# Side-chain replacements in a minibinder against the biofilm growth-associated repressor

The target was the biofilm growth-associated repressor from Rhodobacterales.

Target sequence: MRDETISIAQRTAPLAEDTAQYLKTLGHAGRLMIMCHLANGEKSVGDLEELLGIRQSAVSQQLGRLRAEGMVRTRRSGKAIYYSLSDNRAIDAINCVLQHDA

Starting binder sequence: SPLFEGLSEEEQNALGIILIAQAIGYMKAKKLKKKGASEKTMKKVIKKLYKFFAKKYPDIKKYTSEKEFVKIVMKVLQ

The predicted pose of the binder on its target:
């Protein structure tokens, strides 16, 4: 049985660079939009190009940043690569923000 | 990410929600900073996000206060 509750400050203080990188990676409008679309199910790069109205290279660059932070994962199916959220606990938080547009 | 390693499932869930809320606060405050807004104005936006998420996910209050939440975001903005 655990006797103490870890605070966010206790967790992030020794991981300051990791914390900054996480916040800066996800705290980006384009990357948040990608995460919003992936909250509705896996998408190919082509799907995201169409949904976002930007070129494949720009989508791929943003996905690379998200993948490096472990926020998305990939699944190959033939020639296509499908992206999905690797962190299910983020789905509700993202959807909640989108619904409130606060 | 090393942020989640060694934590219980409950802790990982709460931390994930907190970090996403903070990332959104970072994005909004950074936009305000580019427009020349004061730290007071930036903190106000981040405080509103904490209150919103704490109402929706009350369990995050076990893991962070409003003061801690805001402080971490403001440090990353610097």

All structures and binding outcomes reported here came from computation, and none was measured.

## Round 1: K28L

The K28L variant was predicted to bind far worse than the reference, meaning the best design so far, here the starting binder. Binder K28, in helix 1, had only grazed target A102, yet with leucine the complex could not be modelled reliably. So slight a contact did not explain the loss.

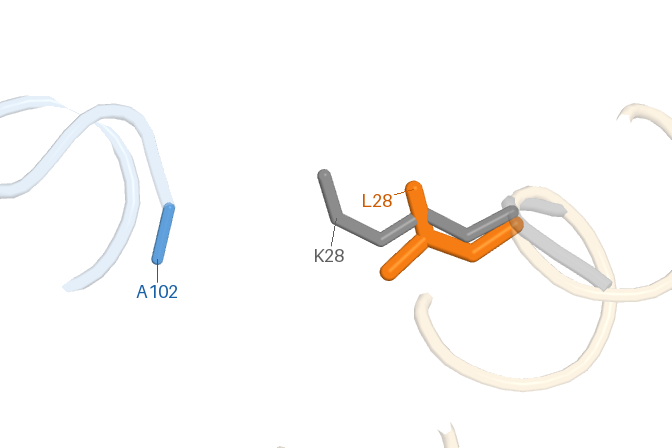
K28L near target A102, with the variant laid onto the earlier design's pose, the old side chain gray, the new one orange and target residues blue. Dashes in these pictures mark polar contacts in a single prediction; some don't hold up in repeat predictions, and the text doesn't count them.

## Round 2: G16H+Q22A

Against the reference, the predicted binding of G16H+Q22A was judged better. In binder helix 1, G16 had lacked a stable contact, whereas histidine brushed target Y22, D87 and R89. Alanine at binder position 22 kept glutamine's contact with target L23, suggesting that a small nonpolar group sufficed. Neither replacement could be credited alone, and both were carried forward.

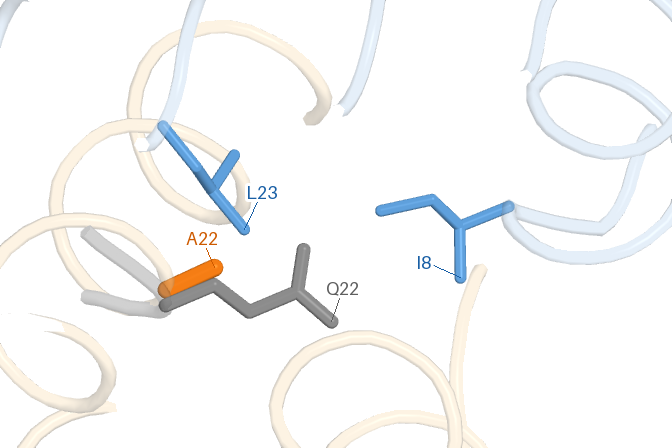
Q22A beside target I8 and L23.

## Round 3: N13T+D59N+S65T

The computed outcome for N13T+D59N+S65T was a gain over the reference. Binder N13 had hydrogen-bonded to target R89, which threonine only skimmed in this model. Binder positions 59, in helix 3, and 65, in a loop, stayed clear of the target. The contacts therefore left the gain unexplained. All three replacements entered the reference.

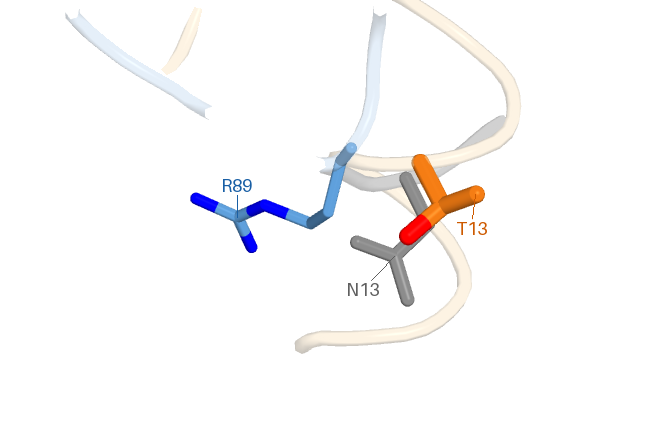
N13T beside target R89.

## Round 4: I20G

Carrying I20G, the binder was expected to attach more firmly than the reference. The helix 1 isoleucine had rested against target L26, A90, A93 and I94, while glycine retained only faint contact with that patch. Binder H16 gave up a hydrogen bond to target D87 but settled against R89, and binder I24 shifted from target V97 to I94. Removing a branched side chain may have let the helix seat more comfortably. This variant became the reference.

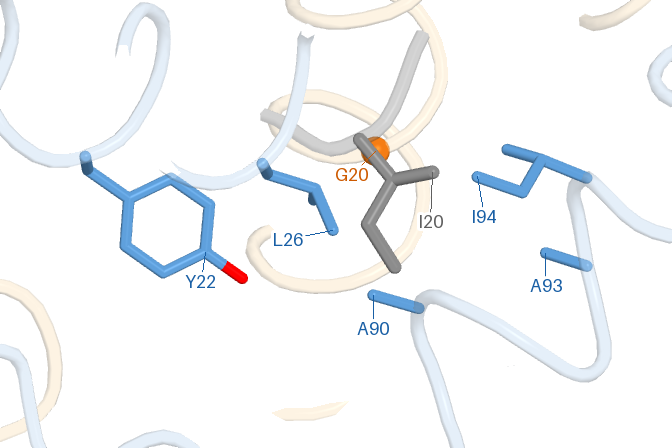
I20G among target Y22, L26, A90, A93 and I94.

## Round 5: H16K+K56V+V76L

With H16K+K56V+V76L, the complex was predicted to form far less readily than with the reference. Binder H16 had lain against target D87, R89 and A90, binder K56 against target C96, and binder V76 against target A20, L23 and K24. No dependable binding geometry emerged, so the loss could not be apportioned among the three sites.

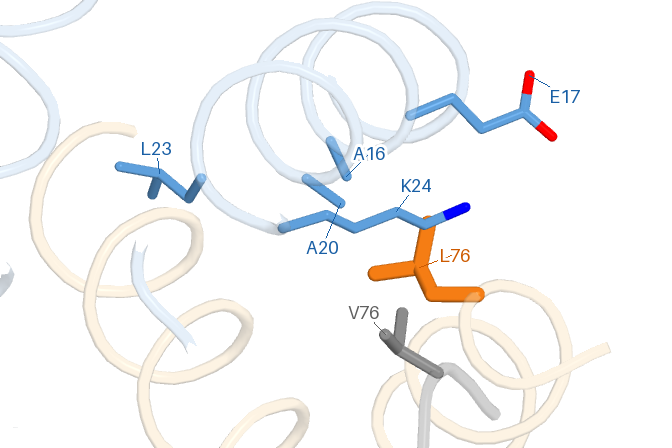
V76L near target A16, E17, A20, L23 and K24.

## Round 6: T13N+H16Q+G20A

The modelled interface of T13N+H16Q+G20A was weaker than that of the reference. Binder N13 hydrogen-bonded to target R89, as T13 did in the reference, and binder A20 touched target L26, A90 and I94 as lightly as glycine had. Binder Q16 formed hydrogen bonds to target Y22 and D87 but lost histidine's contact with A90. The added hydrogen bonds thus brought no net benefit, although no single replacement could be blamed.

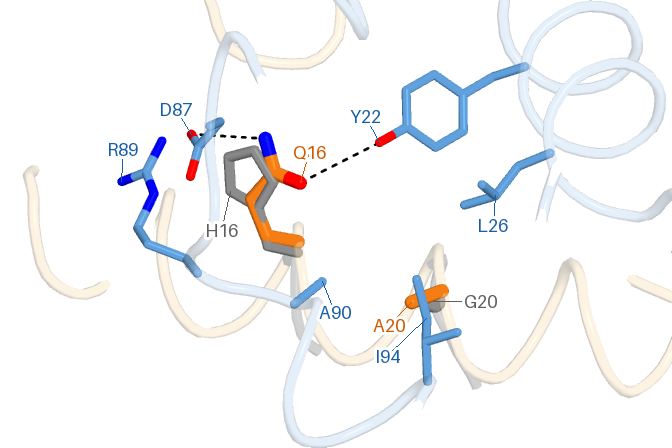
H16Q and G20A among target Y22, L26, D87, R89, A90 and I94.

## Round 7: L19N+Y26M

Predicted binding for L19N+Y26M was judged far worse than for the reference. In binder helix 1, L19 had leaned on target Y22 and Y26 on target K24. The variant yielded no trustworthy complex. A polar amide could have suited the aromatic target residue poorly, or methionine could have been an inadequate substitute for a broad ring.

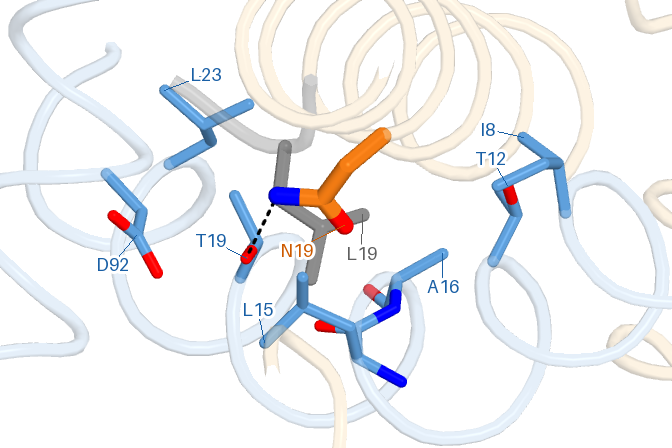
L19N near target I8, T12, L15, A16, T19, L23 and D92.

## Round 8: H16L

Relative to the reference, H16L gave a computed loss. Leucine still met target D87 and R89 but no longer reached A90, and the salt bridge between binder E9 and target R89 disappeared. A purely nonpolar side chain was probably a poorer neighbour for these charged residues than histidine's flat, polar ring.

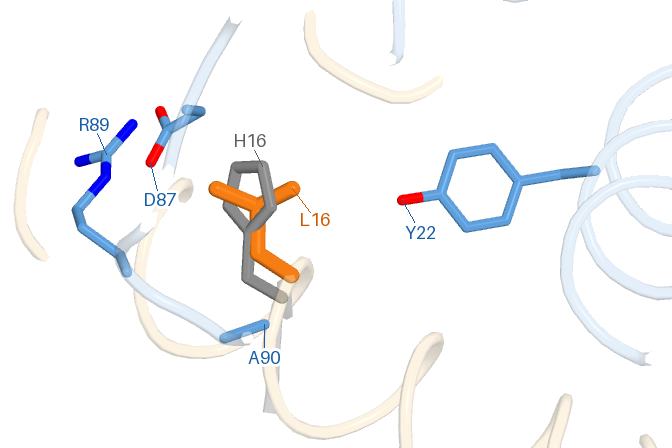
H16L among target Y22, D87, R89 and A90.

## Round 9: M27R+Y57F+V76F

A binder bearing M27R+Y57F+V76F was expected to hold far less firmly than the reference. Binder M27 had covered target G27, H28, A29 and L32, binder Y57 had met target A93, and binder V76 had adjoined target A20, L23 and K24. The variant could not be placed with confidence. Charge on a largely nonpolar patch, a missing hydroxyl and added bulk in helix 4 were all possible causes.

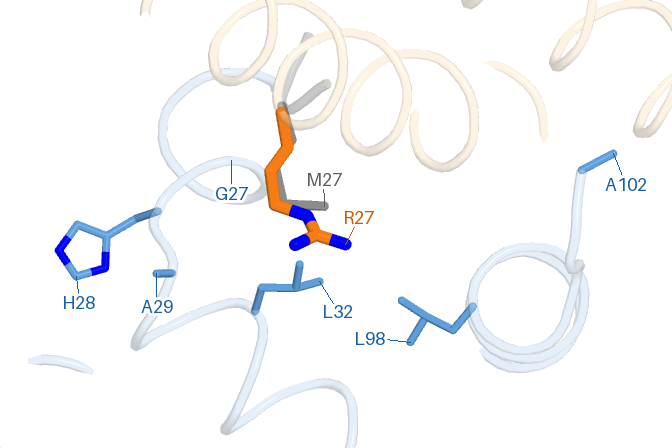
M27R near target G27, H28, A29, L32, L98 and A102.

## Round 10: F53Y

After F53Y, the complex was predicted to form far less readily than with the reference. The helix 2 phenylalanine had sat against target I94 and V97. Tyrosine kept V97 and hydrogen-bonded to the backbone of target A93, but left I94. Binder F52 also lost target V97, and binder Y57 lost target A93. Accommodating the hydroxyl apparently cost more in nonpolar packing than its hydrogen bond returned.

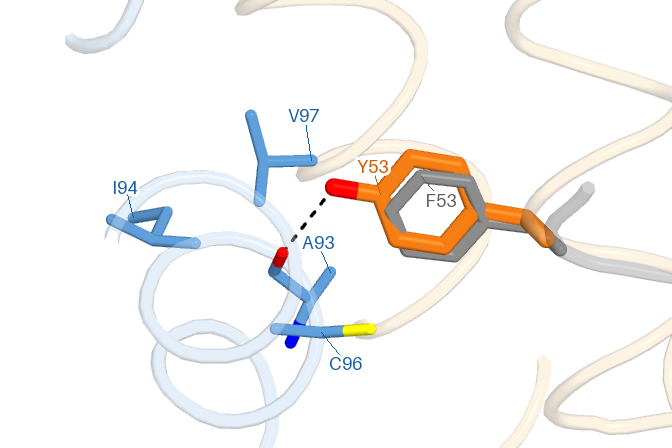
F53Y among target A93, I94, C96 and V97.

## Round 11: P2L+A23V

For P2L+A23V, the interface was predicted to bind far worse than that of the reference. Binder P2, in the opening loop, had made a backbone hydrogen bond to target R11 and touched L15 and D18. Binder A23 had nestled against target L23 and L26. The variant had no reliable bound arrangement, perhaps because valine crowded a close fit or because the loop lost proline's rigidity.

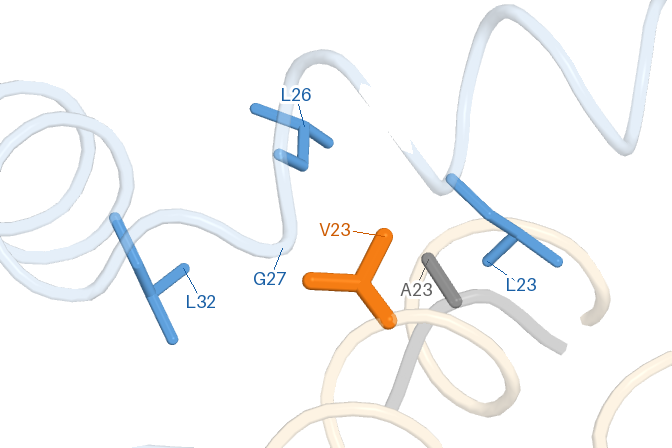
A23V near target L23, L26, G27 and L32.

## Round 12: A23S+I72L

The predicted binding of A23S+I72L was judged about equivalent to that of the reference. Binder S23 kept target L26 but lost L23, while binder position 72, in helix 4, traded target I8 for T12. Serine's small size may have made it tolerable. The reference was unchanged.

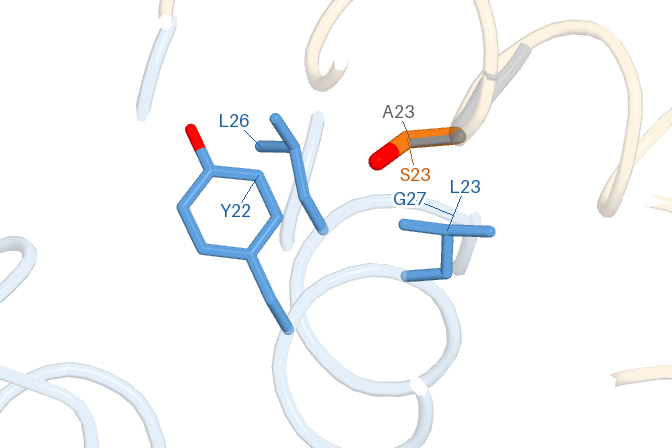
A23S among target Y22, L23, L26 and G27.

## Round 13: I72L

For I72L alone, the computed outcome was essentially a draw with the reference. Leucine left target I8 for T12 and L23, and binder L19 also reached target L23. Two hydrophobic side chains of equal size seemed to offer comparable packing, which further suggested that A23S had been roughly neutral. The reference kept isoleucine.

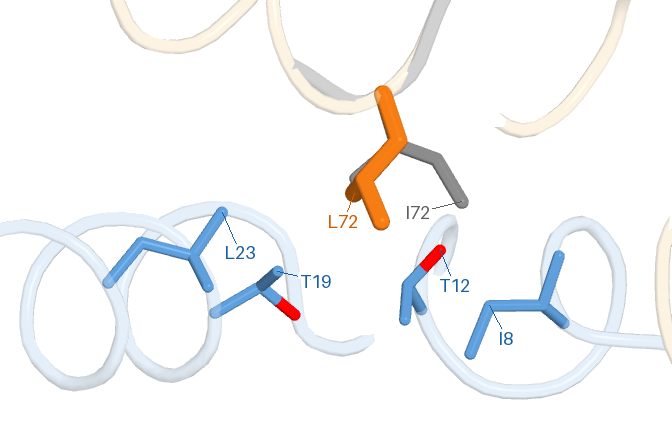
I72L among target I8, T12, T19 and L23.

## Round 14: E5D+L19V

With E5D+L19V, the binder was expected to attach less firmly than the reference. Binder D5 preserved the backbone hydrogen bond to target R11, and binder V19 still met target Y22. However, binder L3 lost target D18, and binder A23 lost target L23. The shorter side chains may have disturbed neighbouring packing, but their effects were not separated.

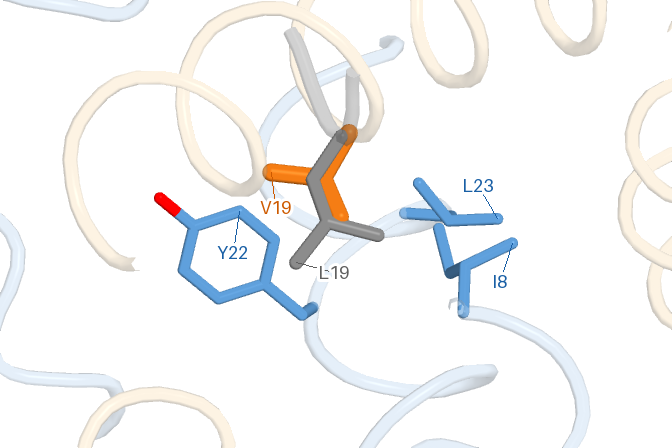
L19V among target I8, Y22 and L23.

## Round 15: K31H+K62S

The K31H+K62S complex was predicted to form about as readily as the reference complex. Binder position 31 made no lasting contact as either residue, and binder position 62 merely brushed target T5 in both forms. These lysines appeared to be peripheral, and neither replacement was retained.

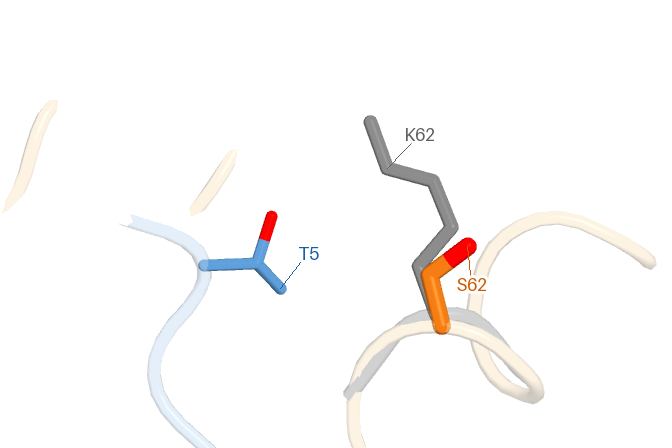
K62S beside target T5.

## Round 16: H16K

With H16K alone, the modelled interface bound far worse than that of the reference. Lysine formed a salt bridge with target D87, but brought its positive charge close to target R89 and lost histidine's contact with A90. Repulsion plausibly outweighed the new attraction. This replacement could by itself have accounted for a large loss in round 5, leaving the effects of K56V and V76L unresolved.

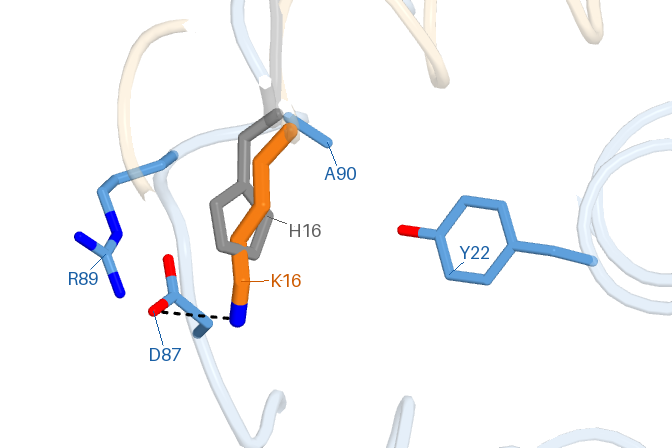
H16K among target Y22, D87, R89 and A90.

## Round 17: E11D+E68Q

Compared with the reference, E11D+E68Q was judged far worse in predicted binding. Binder E11 had lightly touched target I6, and binder E68 had rested on target A9. Although both replacements were conservative, one shortening an acidic side chain and the other removing a charge, no credible complex was obtained. These modest contacts offered no clear explanation.

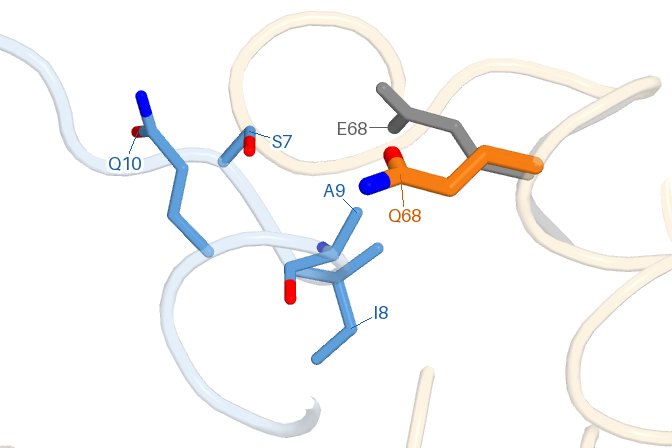
E68Q near target S7, I8, A9 and Q10, with the variant laid onto the earlier design's pose.

## Round 18: E5A+L19V

The computed result for E5A+L19V was a loss against the reference. Binder A5 maintained the backbone hydrogen bond to target R11, which needed no particular side chain, and binder V19 stayed against target Y22. Binder L3 exchanged target D18 for T19. As the replacement shared with round 14, L19V was the likelier cause, although both variants also lacked binder E5.

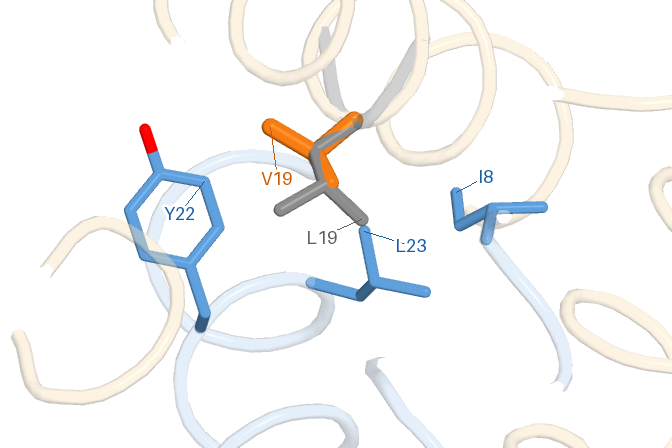
L19V, from the variant also carrying E5A, among target I8, Y22 and L23.

## Round 19: T13Y+M27N

Carrying T13Y+M27N, the binder was expected to attach far less firmly than the reference. Binder position 13 switched its hydrogen bond from target R89 to D92. Binder N27 kept target G27 but lacked methionine's reach to H28, A29 and L32. Binder I24 and F53 also lost target I94. Either replacement could have unsettled the nonpolar packing.

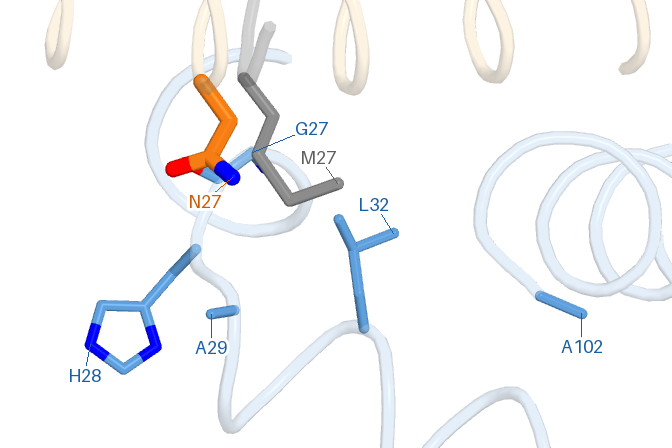
M27N near target G27, H28, A29, L32 and A102.

## The final design

The best design was the reference established in round 4, carrying N13T+G16H+I20G+Q22A+D59N+S65T. It was predicted to bind far better than the starting binder, with a confidently modelled interface.

Final binder sequence: SPLFEGLSEEEQTALHIILGAAAIGYMKAKKLKKKGASEKTMKKVIKKLYKFFAKKYPNIKKYTTEKEFVKIVMKVLQ

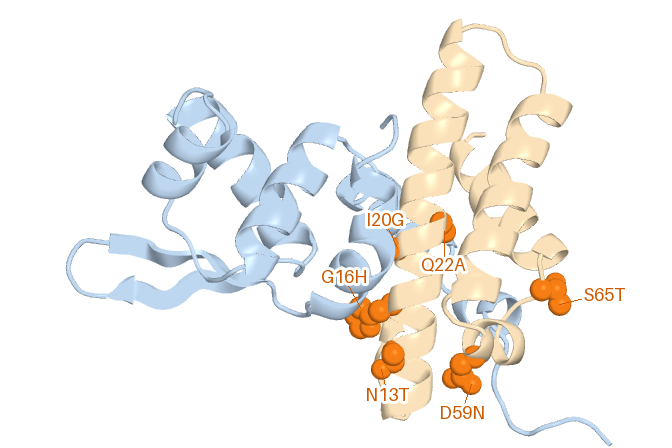
The whole final complex, with the target pale blue, the binder pale orange and side chains differing from the start shown as orange spheres.

## What the predictions favored

Binder helix 1 carried much of the interface. Single replacements supported histidine over leucine or lysine at binder position 16, beside target D87, R89 and A90, and glycine over isoleucine at position 20. Binder E9, Q12 and T13 supplied polar partners for target R89. Binder K28 paired with target D101 in the final model, and leucine at that position had been strongly disfavored in the starting binder. In helix 2, the predictions favored phenylalanine over tyrosine at position 53, against target I94 and V97.

Less directly, combined replacements pointed to small residues at binder positions 22 and 23, leucine at 19 against target Y22, and a long nonpolar side chain at 27. The binder's opening loop held target R11 through backbone hydrogen bonds, while binder Y63 paired backbones with target I8. Variants altering binder P2, E11, Y26, K56, Y57, E68 or V76 scored poorly, but always alongside other changes. Binder positions 31, 62 and 72 tolerated the alternatives tried.

Overall, the predictions favored close nonpolar packing bordered by compatible polar contacts. They argued against bulk at binder position 20, positive charge at position 16 beside target R89, and hydrogen bonds gained at the expense of packing.